# Editing a minibinder against a PqqD family protein

The target is a PqqD family protein from Chloroflexota.

Target sequence: MPVQLQIAEDVLFQTVADEAVLLNIADNHYYGLDDVATRMWQLLAEHGTEEAVIEAMLAEYDVDEATLHQDFAALVTELEQRGLIKRVDRQ

Starting binder: QNKRAIKLILLLALVILLLNLLESEEEKEELIKKAEDFLKRVEKGEEEEEEEVEVSEKGEIYTVTPVSEFEKYVIEKAKEAHEARKAQ

Structure prediction before any mutation:
């Protein structure tokens, strides 16, 4: 069963051009995402699983799948460490 | 380096975020005035260093520590506006 990834509560999101800012209400920092990470964030918010995000990215871009998996996993790790997303296990 | 440009782009995104949360024209006008004042300070070189931006190992995420009074104002107002909307 795929692990669900959810945007943490009270995380605000805004784009400018192809990049984005994230603001967590409980945090004393704000965060920027580059263009690729911004798209990954949007797809994560829409689909909720790594498999679905990767599939959507591959349908939109001519990119190396192995590199995409590595970049997404790195992004998820960074976002989770900062409390911007969480993993949700069923049962 | 590019950190100053990155910070300004992200701050613009924060201003847009706050504009979208604000309901009153008075609050929006205040924000715009403060943004104009901040930009004048940047043009005069009166704003602080780019060392407040940390870039992740893969360069995908930037962490910004707000040091200017304008950044702190925008962040605090965004939090207040967001909490007010949740109470509705």

Every structure and effect described here comes from computational prediction, and none has been measured.

## 1. What do a ring and longer positive side chains change?

The binder edits are leucine 17 to phenylalanine, lysine 58 to arginine and lysine 86 to arginine. Leu17 rests against target Leu12 and Gln14, while the lysines form salt bridges with target Asp71 and Asp10, respectively.

Result: This candidate is predicted to bind more weakly than the starting design. The new residues keep the same partners, but binder Ile16 and Asn20 lose target Gln14. The ring may unsettle their helix.

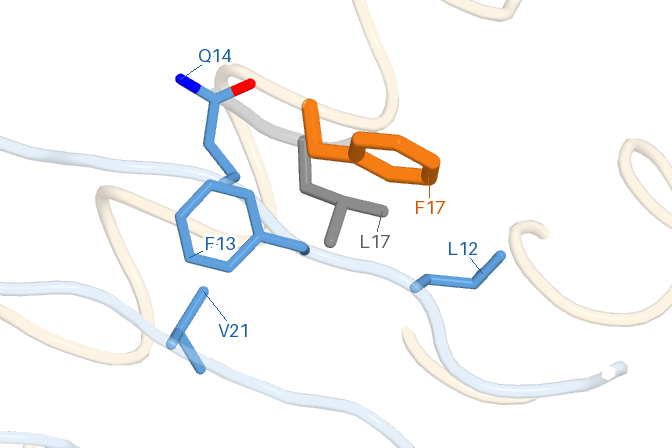
Leucine 17 to phenylalanine near target Leu12 and Gln14, with the old side chain gray, the new one orange and target residues blue. Only one of the repeated predictions is pictured each time, with dashes for its possible hydrogen bonds; some don't hold up in repeat predictions, and the text doesn't count them.

## 2. What happens when two acids go?

This candidate changes leucine 14 to isoleucine, glutamate 60 to isoleucine and glutamate 83 to glutamine. Leu14 contacts target Val21, Leu23 and Tyr30. Glu60 makes a backbone hydrogen bond with target Asp34 and lies near Asp71 and Leu75; Glu83 sits close to target Asp10.

Result: The edits are predicted to destabilize the complex. Like-charge pairings disappear, but Ile14 misses target Leu23 and Ile60 loses the backbone bond, which may outweigh that relief.

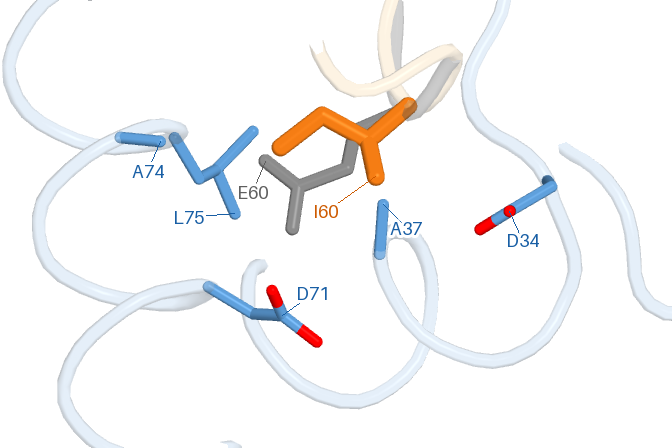
Glutamate 60 to isoleucine, with target Asp34, Asp71 and Leu75.

## 3. How do glycine, methionine and proline fare?

The edits are lysine 7 to glycine, serine 56 to methionine and glutamate 71 to proline. Lys7 grazes target Tyr30, Ser56 meets target Glu78, and Glu71 packs against and hydrogen-bonds to Tyr30.

Result: Predicted binding is weaker. Met56 finds no new partner, and both other edits loosen contact with target Tyr30. Proline cannot supply glutamate's side-chain hydrogen bond and may strain the third helix.

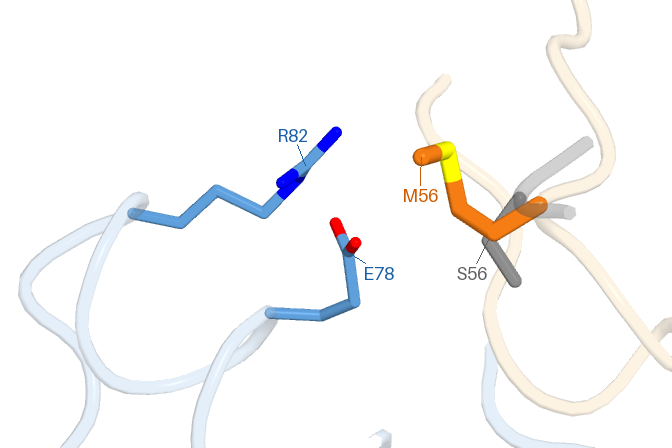
Serine 56 to methionine, with target Glu78 and Arg82.

## 4. What does more bulk around the second strand do?

Here the binder takes leucine 14 to isoleucine, glutamate 60 to tyrosine and valine 64 to leucine. Leu14 reaches target Leu23, and Glu60 touches target Asp71 and Leu75. Val64, on the second strand, meets target Tyr30 through both backbone and side chain.

Result: The complex is predicted to be strongly destabilized. Tyr60 hydrogen-bonds to target Asp71 but leaves Leu75, and Ile14 again misses Leu23. Leu64 keeps its contacts, yet binder Glu71 stops packing on Tyr30, perhaps from crowding.

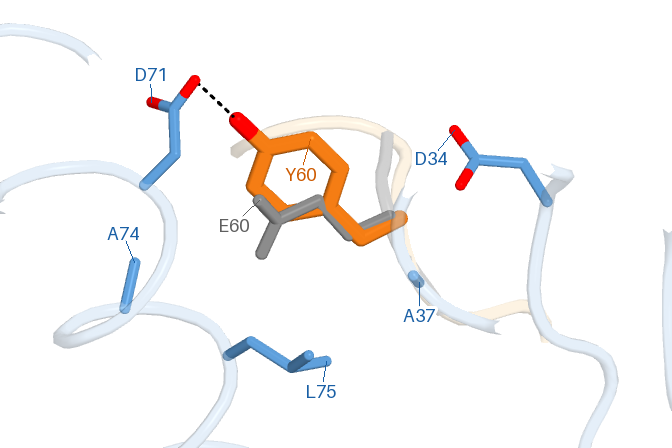
Glutamate 60 to tyrosine, with target Asp34, Asp71 and Leu75.

## 5. How does a charge sit among hydrophobic neighbors?

The edits are leucine 14 to lysine, threonine 63 to alanine and valine 64 to phenylalanine. Leu14 and Val64 both contact target Tyr30. Thr63 touches target His29 and Tyr31 and hydrogen-bonds to Arg82.

Result: This candidate is predicted to bind much more weakly. Phe64 spreads onto target Tyr31 and Gly32, but Ala63 loses His29 and Arg82. Lys14 loses target Leu23 and brings a charge to a greasy patch, probably at a cost.

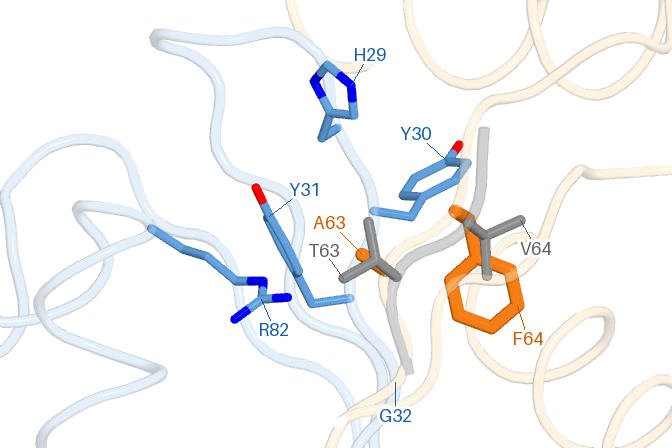
Threonine 63 to alanine and valine 64 to phenylalanine, with target His29, Tyr30, Tyr31 and Arg82.

## 6. What do two arginines and a leucine bring?

This candidate changes isoleucine 9 to arginine, lysine 33 to arginine and isoleucine 61 to leucine. Ile9 only brushes target Val16 and Glu19, and Lys33 has no lasting target contact. Ile61 touches target Tyr31, Leu33, Glu78 and Arg82.

Result: The edits are predicted to stabilize the complex, and all three carry forward as the current lead. Arg9 forms a salt bridge with target Glu19. That is a plausible source of the gain, since Arg33 makes no steady contact and Leu61 keeps only target Glu78 and Arg82.

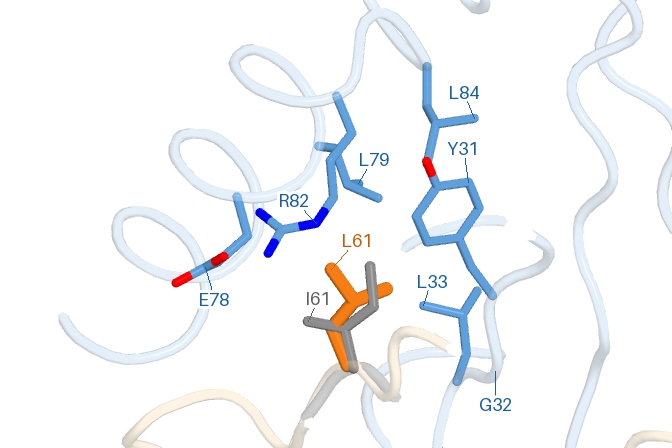
Isoleucine 61 to leucine, with target Tyr31, Leu33, Glu78 and Arg82.

## 7. What about a ring at position 61?

The edits are leucine 10 to valine, glutamate 60 to threonine and leucine 61 to phenylalanine. In the current lead, Leu10 touches target Gly32, Glu60 sits near the like-charged target Asp71, and Leu61 meets target Glu78 and Arg82.

Result: This candidate is predicted to bind more tightly and becomes the current lead, with all its edits. Phe61 adds target Tyr31, Leu33, Leu75, Leu79 and Leu84, apparently filling a hydrophobic pocket between strand and helix. Thr60 removes the acid while keeping the backbone bond to target Asp34, and Val10 adds target Val21 and Tyr30. Any of these could contribute.

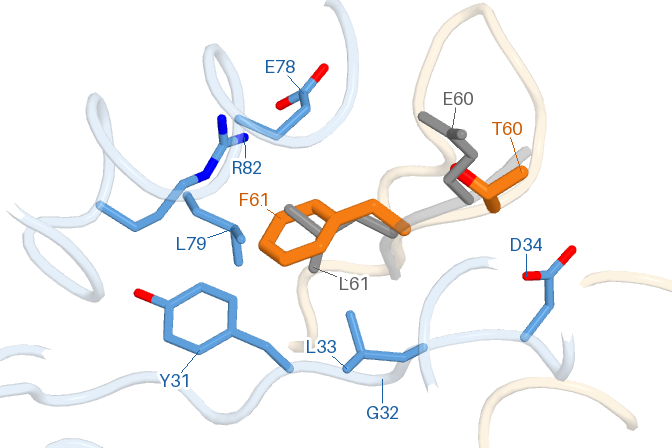
Leucine 61 to phenylalanine and glutamate 60 to threonine, with target Tyr31, Leu33, Asp34 and Leu79.

## 8. What if the ring sits at 17 instead?

Now come leucine 17 to phenylalanine, phenylalanine 61 to leucine and alanine 78 to glycine. Leu17 contacts target Leu12 and Gln14, Phe61 occupies the pocket, and Ala78 skims target Leu12 and Leu23.

Result: Predicted binding is far weaker than for the current lead. Leu61 misses target Leu75, Arg82 and Leu84, suggesting an underfilled pocket. As in candidate 1, Phe17 comes with binder Ile16 and Asn20 losing target Gln14. Gly78 may also loosen its helix.

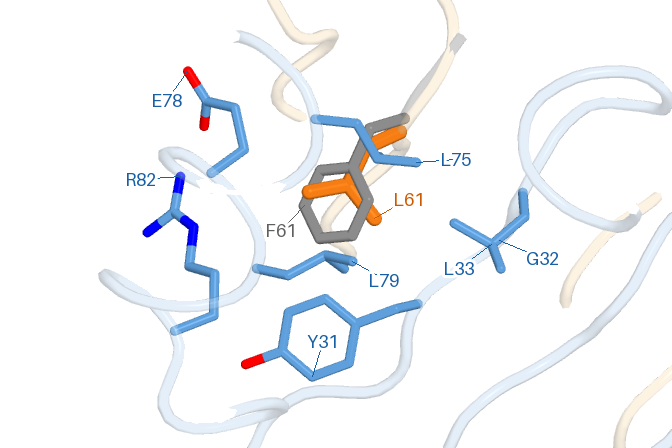
Phenylalanine 61 to leucine, with target Tyr31, Leu33, Leu75 and Leu79.

## 9. How does glycine behave in the pocket?

The edits are threonine 60 to glutamate, phenylalanine 61 to glycine and alanine 84 to lysine. Thr60 lies against target Asp34, Phe61 reaches target Leu75 and Leu79, and Ala84 has no steady target partner.

Result: A large destabilization is predicted. Glu60 keeps only its backbone bond, and Lys84 finds no partner. Gly61 merely skims the pocket, and that lost packing is the likeliest cause.

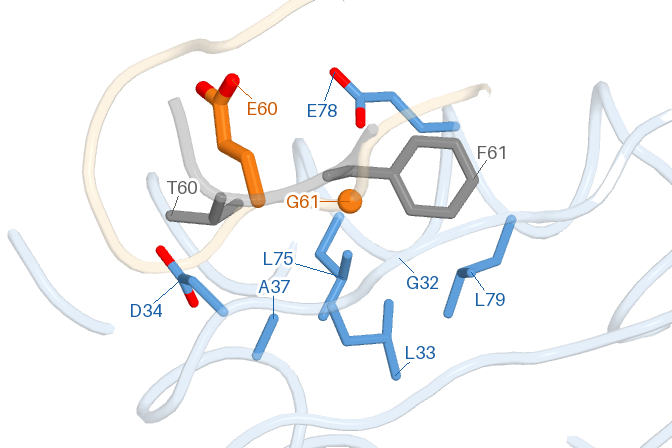
Phenylalanine 61 to glycine and threonine 60 to glutamate, with target Leu33, Asp34, Leu75 and Leu79.

## 10. What happens when the salt-bridging residues change?

This candidate changes arginine 9 to histidine, lysine 58 to leucine and lysine 86 to arginine. The old residues pair with target Glu19, Asp71 and Asp10, respectively.

Result: It is predicted to bind more weakly. His9 touches target Glu19 and hydrogen-bonds to the Val16 backbone, and Leu58 rests on target Asp71, but only Arg86 retains a salt bridge. These acids seem to prefer positive partners.

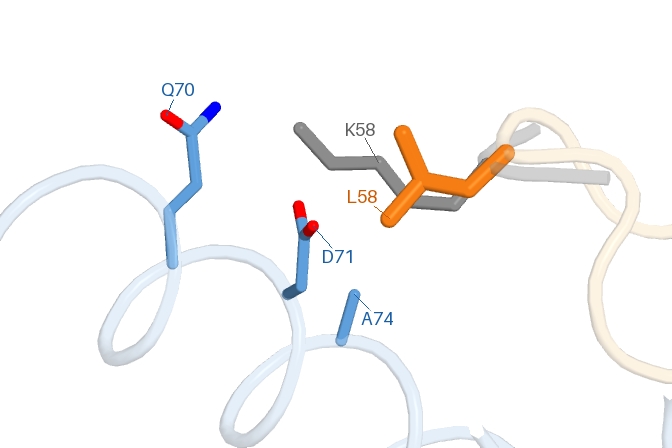
Lysine 58 to leucine, with target Gln70, Asp71 and Ala74.

## 11. What do polar residues do in place of valines?

The edits are valine 10 to arginine, serine 56 to arginine and valine 64 to asparagine. Val10 contacts target Val21, Tyr30 and Gly32; Ser56 touches target Glu78, and Val64 lies on Tyr30.

Result: The edits are predicted to destabilize the complex greatly. Arg56 gains a salt bridge with target Glu78, and Asn64 keeps its contacts. However, Arg10 retains only target Val21, and binder Leu14 loses Val21 and Leu23. Disrupted hydrophobic packing probably outweighs the new charge pair.

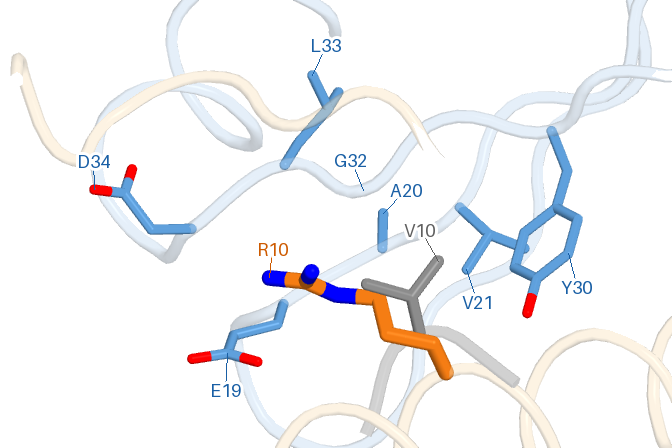
Valine 10 to arginine, with target Val21, Tyr30 and Gly32.

## 12. How does a long side chain fit at 13?

Here the edits are alanine 13 to arginine, lysine 58 to alanine and glutamate 71 to leucine. Ala13 nestles against target Val16 and Val21, Lys58 pairs with target Asp71, and Glu71 hydrogen-bonds to target Tyr30.

Result: Much weaker binding is predicted. Arg13 gains backbone partners in target Val16 and Glu19, plus a salt bridge with Glu19. But Ala58 and Leu71 give up their predecessors' polar bonds, and binder Leu14 loses target Leu23, perhaps because arginine shifts the first helix.

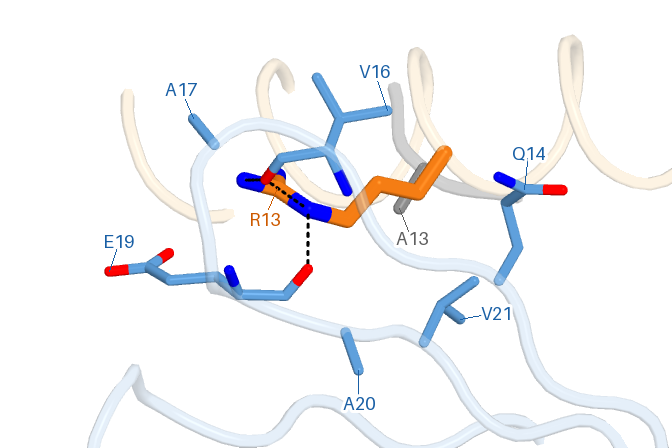
Alanine 13 to arginine, with target Val16, Glu19 and Val21.

## 13. What does trimming an acid alongside the ring do?

The edits are phenylalanine 61 to glycine, glutamate 71 to methionine and glutamate 83 to aspartate. Phe61 sits in the pocket, Glu71 bonds to target Tyr30, and Glu83 is near target Asp10.

Result: The complex is predicted to be far less stable. Asp83 withdraws from the like charge, and Met71 packs on target Tyr30 without a hydrogen bond. Gly61 again leaves the pocket unfilled, probably the main cost.

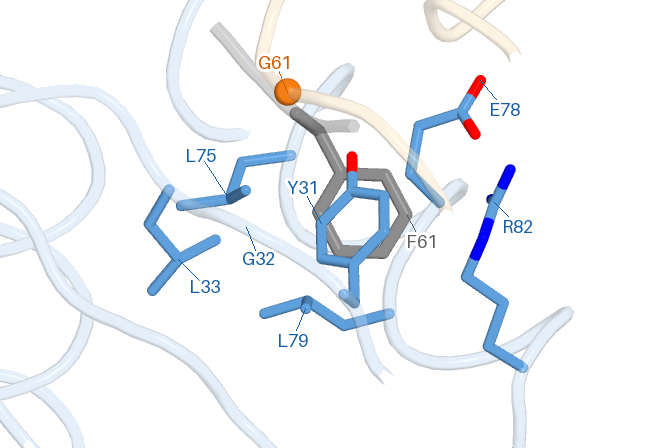
Phenylalanine 61 to glycine, with target Tyr31, Leu33, Leu75 and Leu79.

## 14. How do aromatics suit the first helix?

This candidate changes leucine 14 to phenylalanine, isoleucine 16 to glutamate and leucine 17 to tryptophan. Leu14 contacts target Val21, Leu23 and Tyr30; Ile16 touches target Gln14 and Val16; Leu17 meets target Leu12 and Gln14.

Result: It is predicted to bind much more weakly. Phe14 adds target Leu12 and Leu22 and Trp17 keeps its partners, but Glu16 loses contact. Binder Asn20 also loses its bond to target Gln14, suggesting that the rings displace the helix.

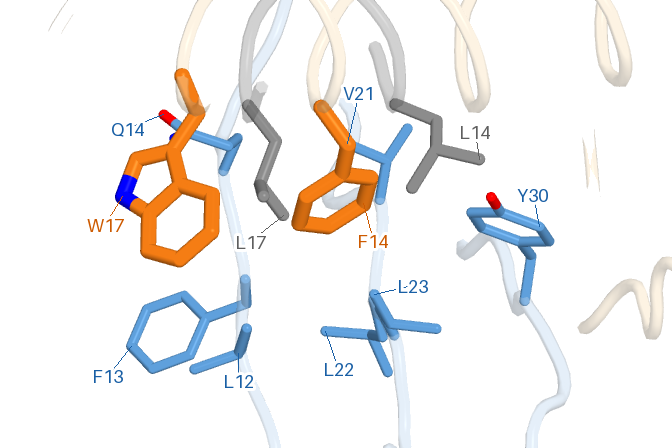
Leucine 14 to phenylalanine and leucine 17 to tryptophan, with target Leu12, Gln14, Val21 and Leu23.

## 15. What about tryptophan at 14?

The edits are alanine 13 to methionine, leucine 14 to tryptophan and lysine 79 to threonine. Ala13 and Leu14 both touch target Val21, while Lys79 hydrogen-bonds to the backbone of target Ile25 and Asp27.

Result: The prediction is a sharply destabilized complex. Trp14 adds target Leu12, Phe13 and Leu22, and the Met13 backbone bonds to target Gln14. Yet binder Ile16 comes away, possibly pushed off by the bulk, and Thr79 loses lysine's hydrogen bonds.

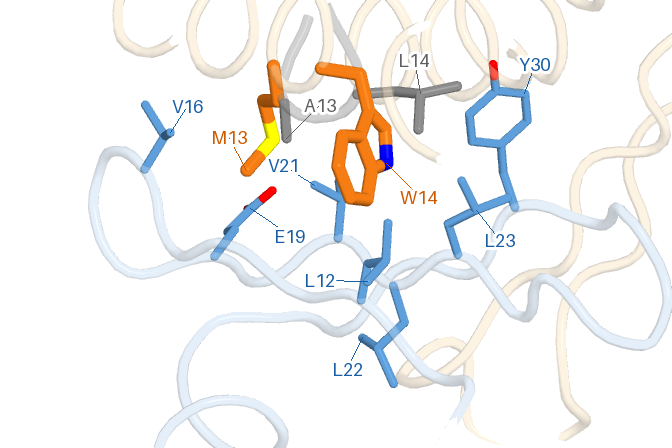
Leucine 14 to tryptophan and alanine 13 to methionine, with target Leu12, Val16, Val21 and Leu23.

## 16. How do valine at 61 and a charge reversal fare?

The edits are lysine 7 to serine, phenylalanine 61 to valine and glutamate 71 to lysine. Lys7 brushes target Tyr30, Glu71 hydrogen-bonds to it, and Phe61 spans the pocket.

Result: This candidate is predicted to bind far more weakly. Ser7 makes no steady contact, Lys71 only grazes target Tyr30, and Val61 reaches just target Leu33. Valine is hydrophobic but seems too short for this site.

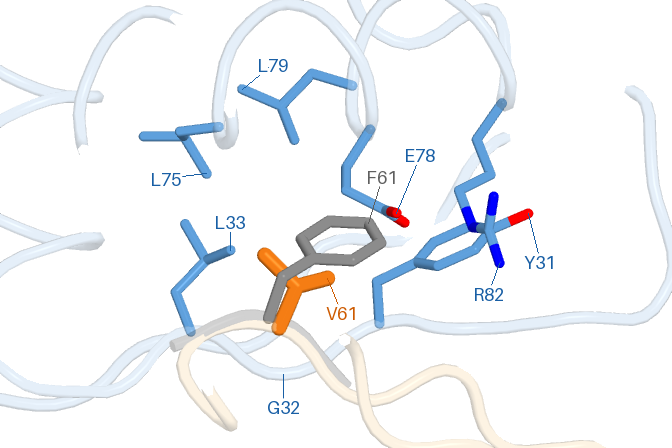
Phenylalanine 61 to valine, with target Tyr31, Leu33, Leu75 and Leu79.

## What this target wants from a binder

The best design is candidate 7, which carries Arg9, Val10, Arg33, Thr60 and Phe61. It is predicted to bind far more tightly than the start, with a confidently modelled interface.

Final binder: QNKRAIKLRVLLALVILLLNLLESEEEKEELIRKAEDFLKRVEKGEEEEEEEVEVSEKGTFYTVTPVSEFEKYVIEKAKEAHEARKAQ

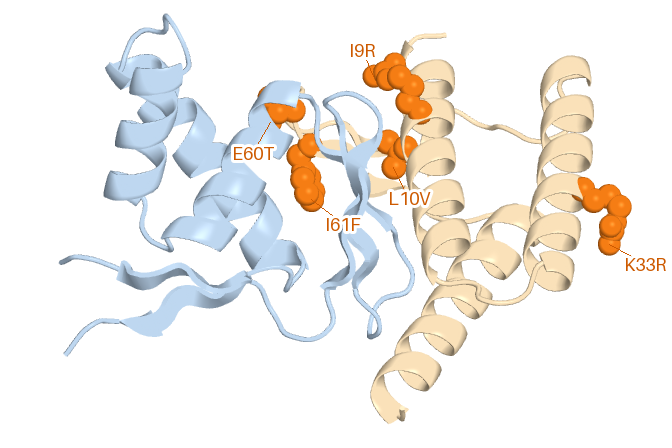
The final complex, with the target pale blue, the binder pale orange and side chains that differ from the start as orange spheres.

Edits always came in groups, so preferences at single positions are inferences. The predictions favor phenylalanine at binder position 61, in the pocket lined by target Tyr31, Leu33, Leu75, Leu79 and Leu84. Around it, binder Thr60, Tyr62 and Val64 make backbone bonds to target Asp34, Gly32 and Tyr30, and Thr63 bonds to Arg82.

On the first helix, the predictions favor modest hydrophobic residues: Val10, Ala13, Leu14, Ile16 and Leu17, covering target Leu12, Gln14, Val16, Val21, Leu23 and Tyr30. They also favor positive residues at 9, 58 and 86, facing target Glu19, Asp71 and Asp10. Binder Glu71 and Lys79 supply hydrogen bonds to target Tyr30 and the Ile25 and Asp27 backbone.

The predictions argue against shrinking Phe61, placing rings at 14 or 17, putting charges in the first helix's hydrophobic face, or replacing Glu71. Extra contacts at one residue often come with losses at its neighbors.